# Designing a minibinder against an amphipod fatty acid binding protein

An arginine projects from a β-strand into a binding site otherwise rich in hydrophobic side chains. It belongs to the target, liver fatty acid binding protein 1-A from *Hyalella azteca*.

Target sequence: MAMTGKFVLSASDNYEAFLKAGGACDEAIKKASAAKPTLDIVESATGVTITTSAGDQSATNVITYGQDSPAELAGRKFTVNVSKTSSGYSGTLTLEGKTGQISADIDGSTLTRTMTYDGVTTKRTFTKQ

Starting 63-residue minibinder: QSSMSFDALLMSLFKKLRDEYREAKRDAKNGGGAAKKRFEEAEALYNRALIFQDAFIKERLNQ

All structures and outcomes here come from a prediction model, so real binding may differ. Each variant is built from, and compared with, the current lead, the best design so far. Mutated residues are the binder's, and the partners they touch are the target's.

## The helices and the N-terminal loop

What does p.Asp7Glu + p.Leu45Glu + p.Gln53Met + p.Ala55Glu do? Asp7 contacts Met115 and Thr116, Leu45 rests on Ala74, Gln53 hydrogen-bonds to Tyr15 and Arg113, and Ala55 grazes Asn61. The set is predicted to weaken binding. Glu45 pairs with Arg76 and Glu55 bonds to Asn61, but Glu7 loses the Thr116 bond and Met53 cannot make glutamine's side-chain bonds. Those losses may outweigh the gains.

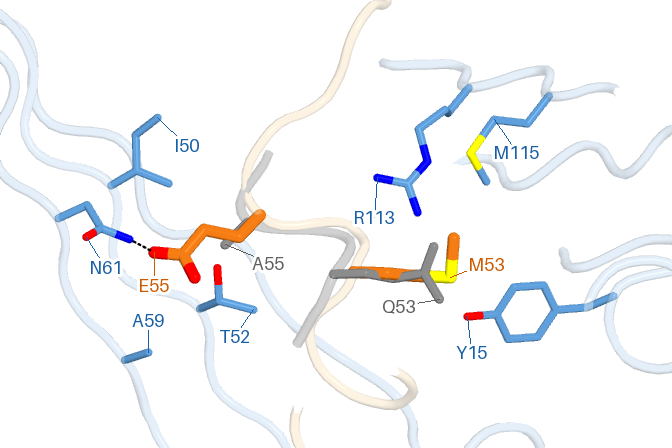
p.Gln53Met + p.Ala55Glu near target Tyr15, Asn61 and Arg113, with old side chains gray, new ones orange and target residues blue. The close-ups each come from a single predicted structure, whose polar contacts are dashed; the discussion ignores those that don't recur across predictions.

How does p.Leu9Ala fare? Leu9 lies against Leu95 and Lys98. Predicted affinity is far lower, and the binder has no reliable placement. Alanine is probably too short to cover this hydrophobic patch.

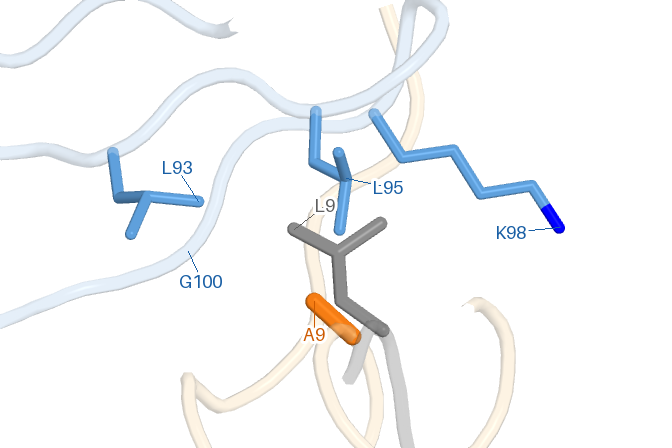
p.Leu9Ala beside target Leu93, Leu95 and Lys98.

What follows from p.Met4Leu? Met4, in the N-terminal loop, touches Lys98 and pairs backbones with Thr99. The predicted effect is negative. Leu4 keeps both contacts and adds a backbone bond to Gln101, so its own contacts do not explain this, though binder Ile51, Gln53 and Phe56 lose some packing.

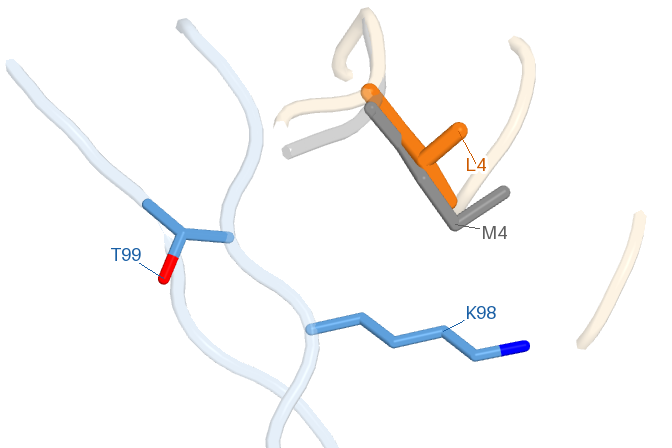
p.Met4Leu beside target Lys98 and Thr99.

And p.Met4Leu + p.Asp7Leu + p.Glu20Leu + p.Arg22Glu? Met4 touches Lys98, Asp7 bonds to the Thr116 backbone, Glu20 salt-bridges Arg76, and Arg22 brushes Cys25. The variant is far inferior by the score, with an uncertain pose. Removing two polar links may compound the cost of Leu4.

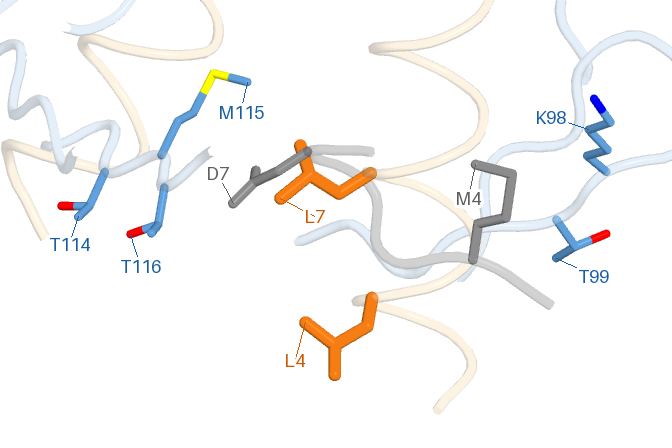
p.Met4Leu + p.Asp7Leu overlaid on the lead's pose, near target Lys98, Met115 and Thr116.

## The arginine pair and its surroundings

What happens with p.Asp54Ser? Asp54, on the second helix, salt-bridges Arg113 and Arg124 and contacts Phe126. This mutation is predicted to diminish binding sharply, leaving no dependable complex. Neutral serine presumably leaves both arginines without their countercharge.

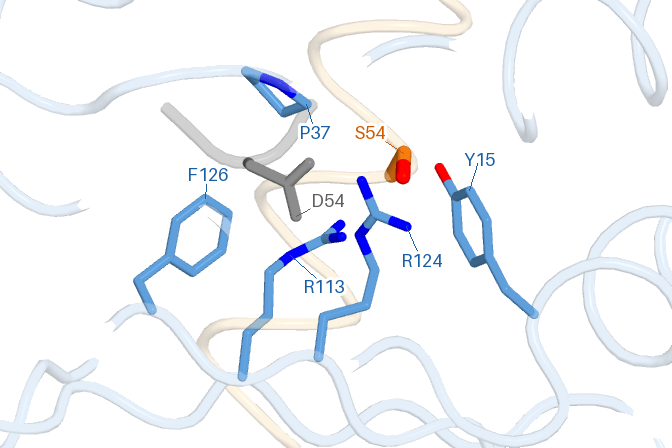
p.Asp54Ser overlaid on the lead's pose, near target Arg113, Arg124 and Phe126.

How does p.Phe14Ile + p.Tyr21Ser + p.Leu50Asp + p.Phe56Leu compare? Phe14 skims Leu73, Tyr21 touches Cys25, Leu50 meets Ala28, and Phe56 nestles among Ala71, Leu73, Phe78 and Leu93. Predicted affinity is much lower and the pose is unresolved. Losing three rings and placing a charge on a nonpolar surface could each contribute.

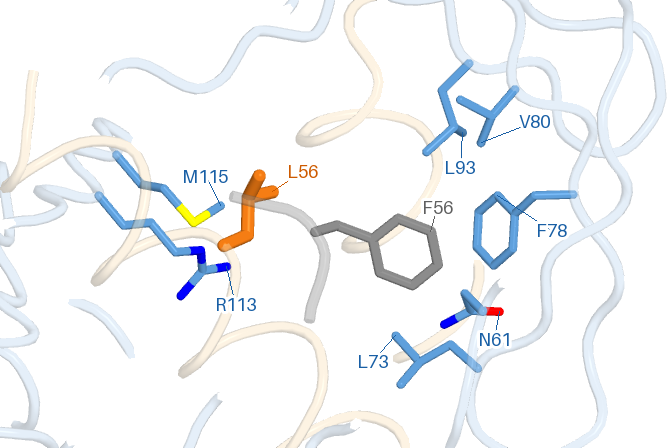
p.Phe56Leu overlaid on the lead's pose, near target Leu73, Phe78 and Leu93.

What about p.Ser2Gln + p.Lys15Arg + p.Glu20Met + p.Leu61His? Ser2 and Leu61 lack steady partners, Lys15 hydrogen-bonds to Tyr117, and Glu20 pairs with Arg76. The predicted effect is strongly negative, without a trustworthy pose. Losing the Arg76 salt bridge is one possible cause among several.

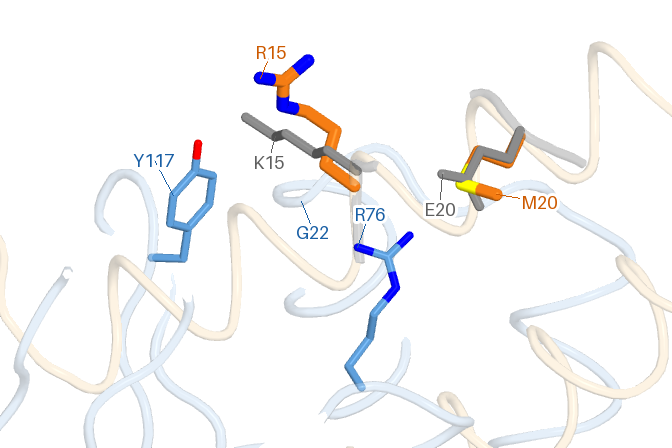
p.Lys15Arg + p.Glu20Met overlaid on the lead's pose, near target Arg76 and Tyr117.

What does p.Asp7Glu do alone? Asp7, on the first helix, touches Met115 and bonds to the Thr116 backbone. The mutation is predicted to strengthen binding, and this variant becomes the current lead. Glu7 keeps both contacts and adds packing on Thr116 and Tyr117, probably through its extra methylene. Its earlier companions therefore seem responsible for the first variant's decline.

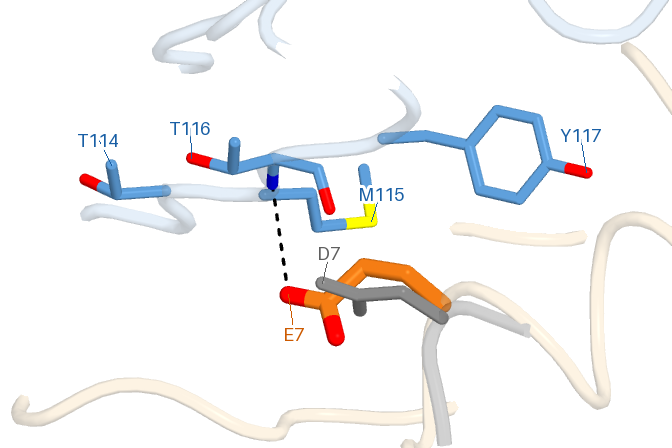
p.Asp7Glu beside target Met115, Thr116 and Tyr117.

## The hydrophobic faces of the helices

Where does p.Ala49Leu + p.Leu50Trp + p.Glu59Met + p.Arg60Lys rank? Ala49 grazes Leu73 and Ala74, Leu50 contacts Tyr15 and Ala28, Glu59 brushes Ser103, and Arg60 has no steady partner. It is far inferior by the score, and its docking is unclear. Two enlarged neighbors may crowd the second helix.

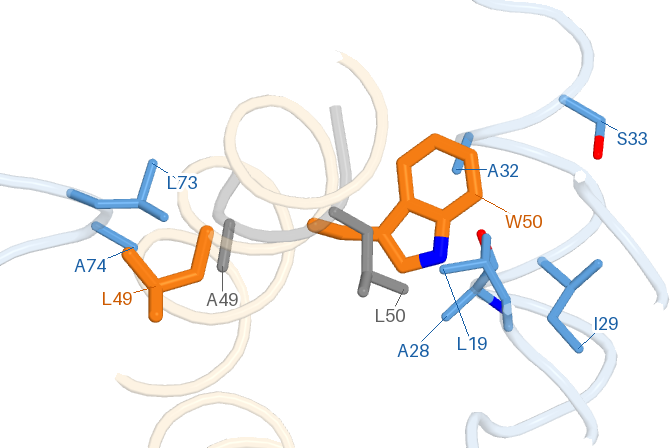
p.Leu50Trp + p.Ala49Leu overlaid on the lead's pose, near target Ala28, Ala32 and Leu73.

What comes of p.Leu13Ile + p.Phe14Lys + p.Leu17Val + p.Tyr46His? Leu13 packs against Leu73, Arg76 and Leu95, Phe14 skims Leu19, Leu17 skims Ala74, and Tyr46 contacts Cys25 and Ala28. Binding is predicted to weaken greatly, with no credible pose. Two β-branched residues may strain the first helix, while lysine makes its face less hydrophobic.

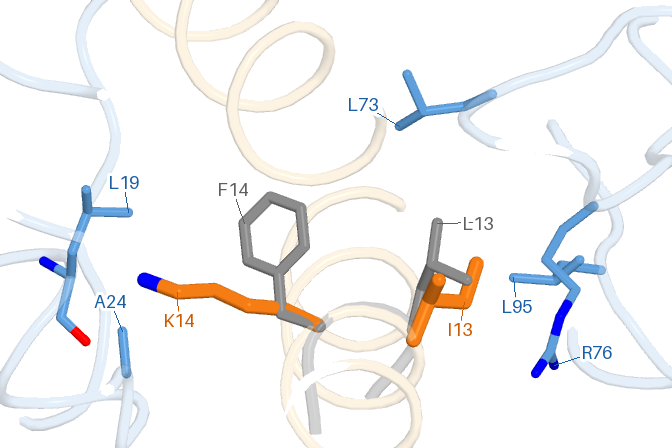
p.Leu13Ile + p.Phe14Lys overlaid on the lead's pose, near target Leu19, Leu73 and Leu95.

And p.Glu7Asp + p.Leu13Val + p.Lys16His + p.Phe56Trp? Glu7 lies along Met115 to Tyr117, Leu13 touches Leu73, Lys16 salt-bridges Glu96, and Phe56 sits among Leu73, Phe78 and Leu93. Predicted affinity is far lower and the placement doubtful. The starting design docks with Asp7, so the other mutations are likelier causes, perhaps through poor packing or the lost salt bridge.

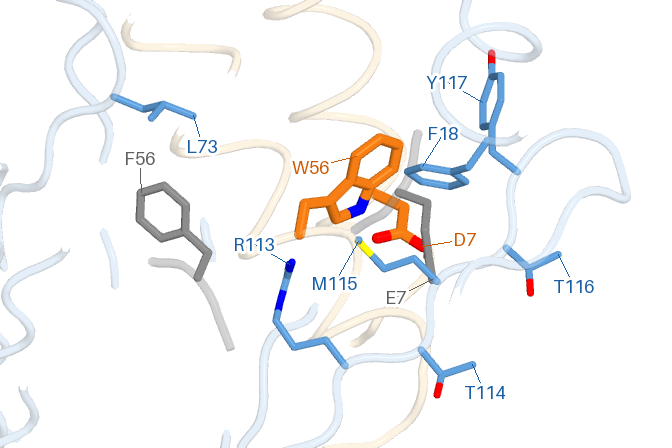
p.Phe56Trp + p.Glu7Asp overlaid on the lead's pose, near target Leu73, Arg113 and Met115.

## The C-terminal loop and the second helix

How does p.Ala8Glu + p.Ala55Ser + p.Lys58Phe + p.Glu59Thr fare? Ala8 grazes Tyr117, Ala55 grazes Thr52 and Asn61, Lys58 pairs backbones with Ser103, and Glu59 brushes Asp105. The set is predicted to boost binding, and all four mutations enter the current lead. Phe58 packs among Met3, Val48, Ile63, Val82, Tyr89, Ile102 and Ala104, Thr59 takes over the Ser103 bond, and Glu8 and Ser55 make only light contact. Filling that hydrophobic pocket is a plausible reason, although no variant isolates it.

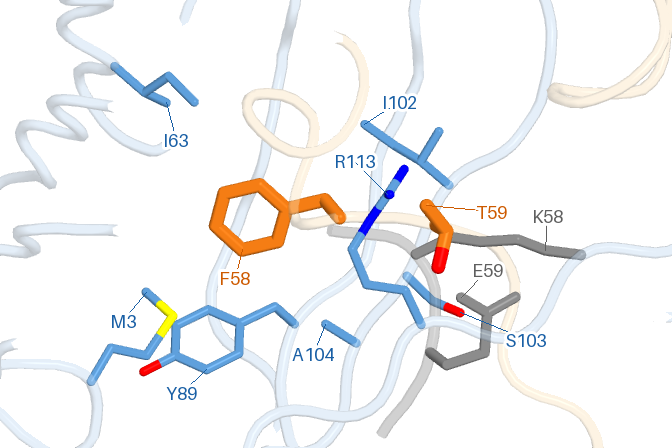
p.Lys58Phe + p.Glu59Thr near target Met3, Ile63, Tyr89 and Ser103.

What does p.Leu10Met + p.Asn47Trp + p.Leu50Phe + p.Phe52Asp bring? Leu10 skims Met115, Asn47 skims Lys31, Leu50 packs on Leu19, Ala28 and Ala32, and Phe52 covers Thr52 to Ala54 and Gln57 to Ala59. The predicted effect is strongly negative. Met10 reaches Phe18, Trp47 leans on Lys31, and Phe50 adds Ala24 but loses a backbone bond to Tyr15. Asp52 leaves the strands for Leu73 and Ala74, and that lost aromatic cover may be the main cost.

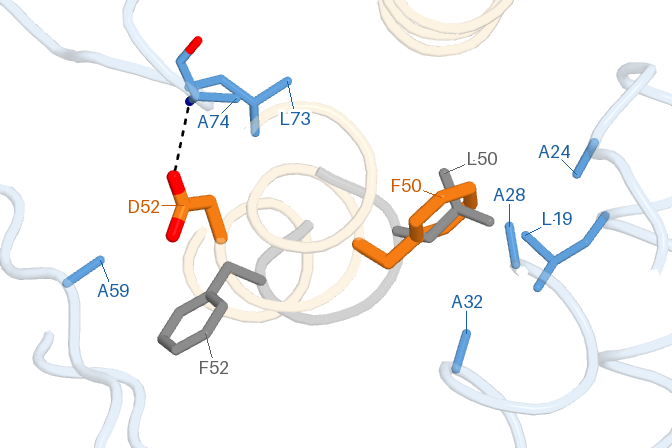
p.Phe52Asp + p.Leu50Phe near target Leu19, Ala28, Ala59 and Ala74.

What about p.Leu61Ser? Leu61 now touches Ala104 and Asp105 and bonds through its backbone to Ser103. Predicted affinity is about the same, so the current lead stays. Ser61 merely brushes Ser103, suggesting that these peripheral contacts matter little.

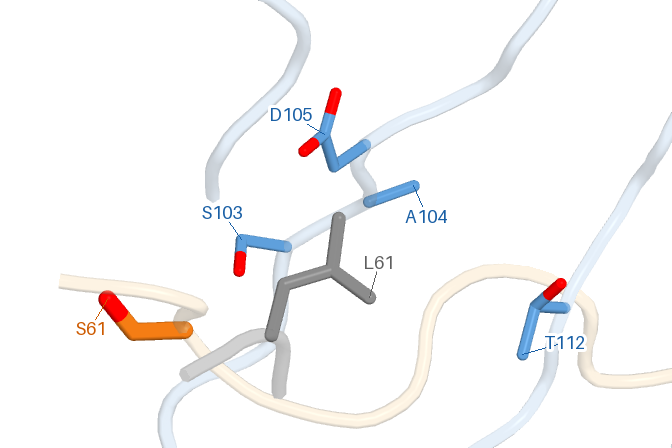
p.Leu61Ser near target Ser103, Ala104 and Asp105.

How does p.Leu50Tyr compare? Leu50 bonds through its backbone to Tyr15 and packs on Leu19, Ala28 and Ala32. The variant is inferior by the score. Tyr50 keeps the bond but trades Ala32 for Ala24, and binder Phe14, Tyr21 and Ile51 lose contacts. The larger ring may disturb packing against the target's helices.

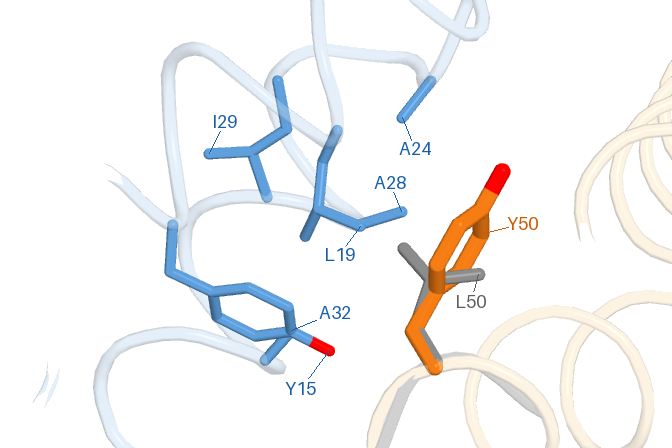
p.Leu50Tyr near target Leu19, Ala24, Ala28 and Ala32.

What happens with p.Arg60Asn? Arg60 only grazes Ser103 and Thr114. The predicted effect is essentially neutral, and the mutation is not kept. Asn60 likewise skims the strands, now including Gln101 and Ile102, so neither side chain seems to contribute much.

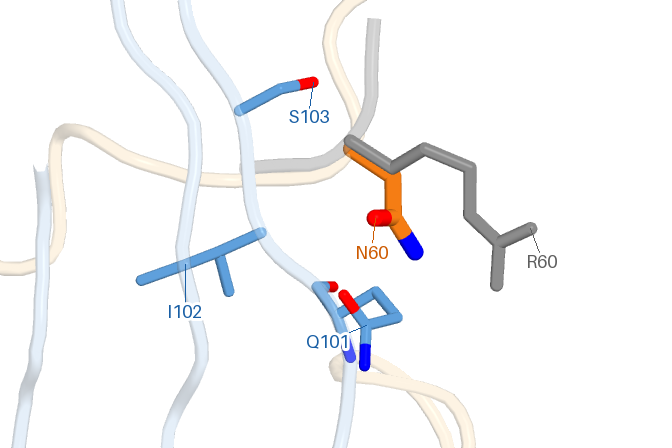
p.Arg60Asn near target Gln101, Ile102 and Ser103.

Where does p.Leu9Arg + p.Leu13Ile + p.Tyr21Arg + p.Asp54Phe rank? Leu9 touches Leu93 and Lys98, Leu13 touches Leu73, Arg76 and Phe78, Tyr21 meets Cys25, and Asp54 bridges Arg113 and Arg124. It is predicted to diminish binding severely, with no settled pose. Positions 9 and 54 each proved sensitive alone, so either change might suffice.

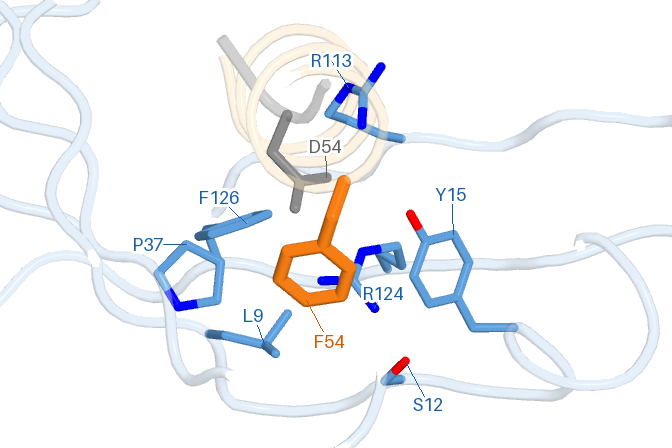
p.Asp54Phe overlaid on the lead's pose, near target Arg113, Arg124 and Phe126.

## The whole interface

The best design carries p.Asp7Glu + p.Ala8Glu + p.Ala55Ser + p.Lys58Phe + p.Glu59Thr. It is far superior to the start by the score, and its interface is confidently predicted.

Final sequence: QSSMSFEELLMSLFKKLRDEYREAKRDAKNGGGAAKKRFEEAEALYNRALIFQDSFIFTRLNQ

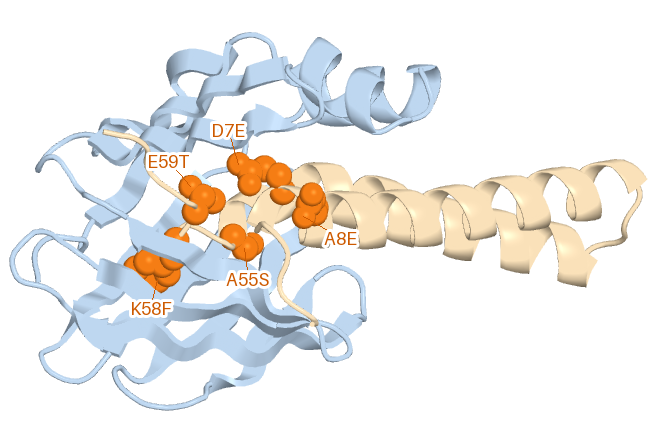
The final complex, with the target pale blue, the binder pale orange and side chains that differ from the start as orange spheres.

On the binder, the predictions favor aspartate at 54 facing the target's arginine pair, glutamate at 7, methionine at 4, and leucine at 9 and 50. With evidence only from combined mutations, they also favor phenylalanine at 52, 56 and 58 for packing, leucine at 13, and polar partners at 15, 16, 20 and 53. Positions 60 and 61 tolerate the small polar residues tried. The predictions argue against removing the charge at 54, trimming 9 to alanine, or putting an aromatic ring at 50.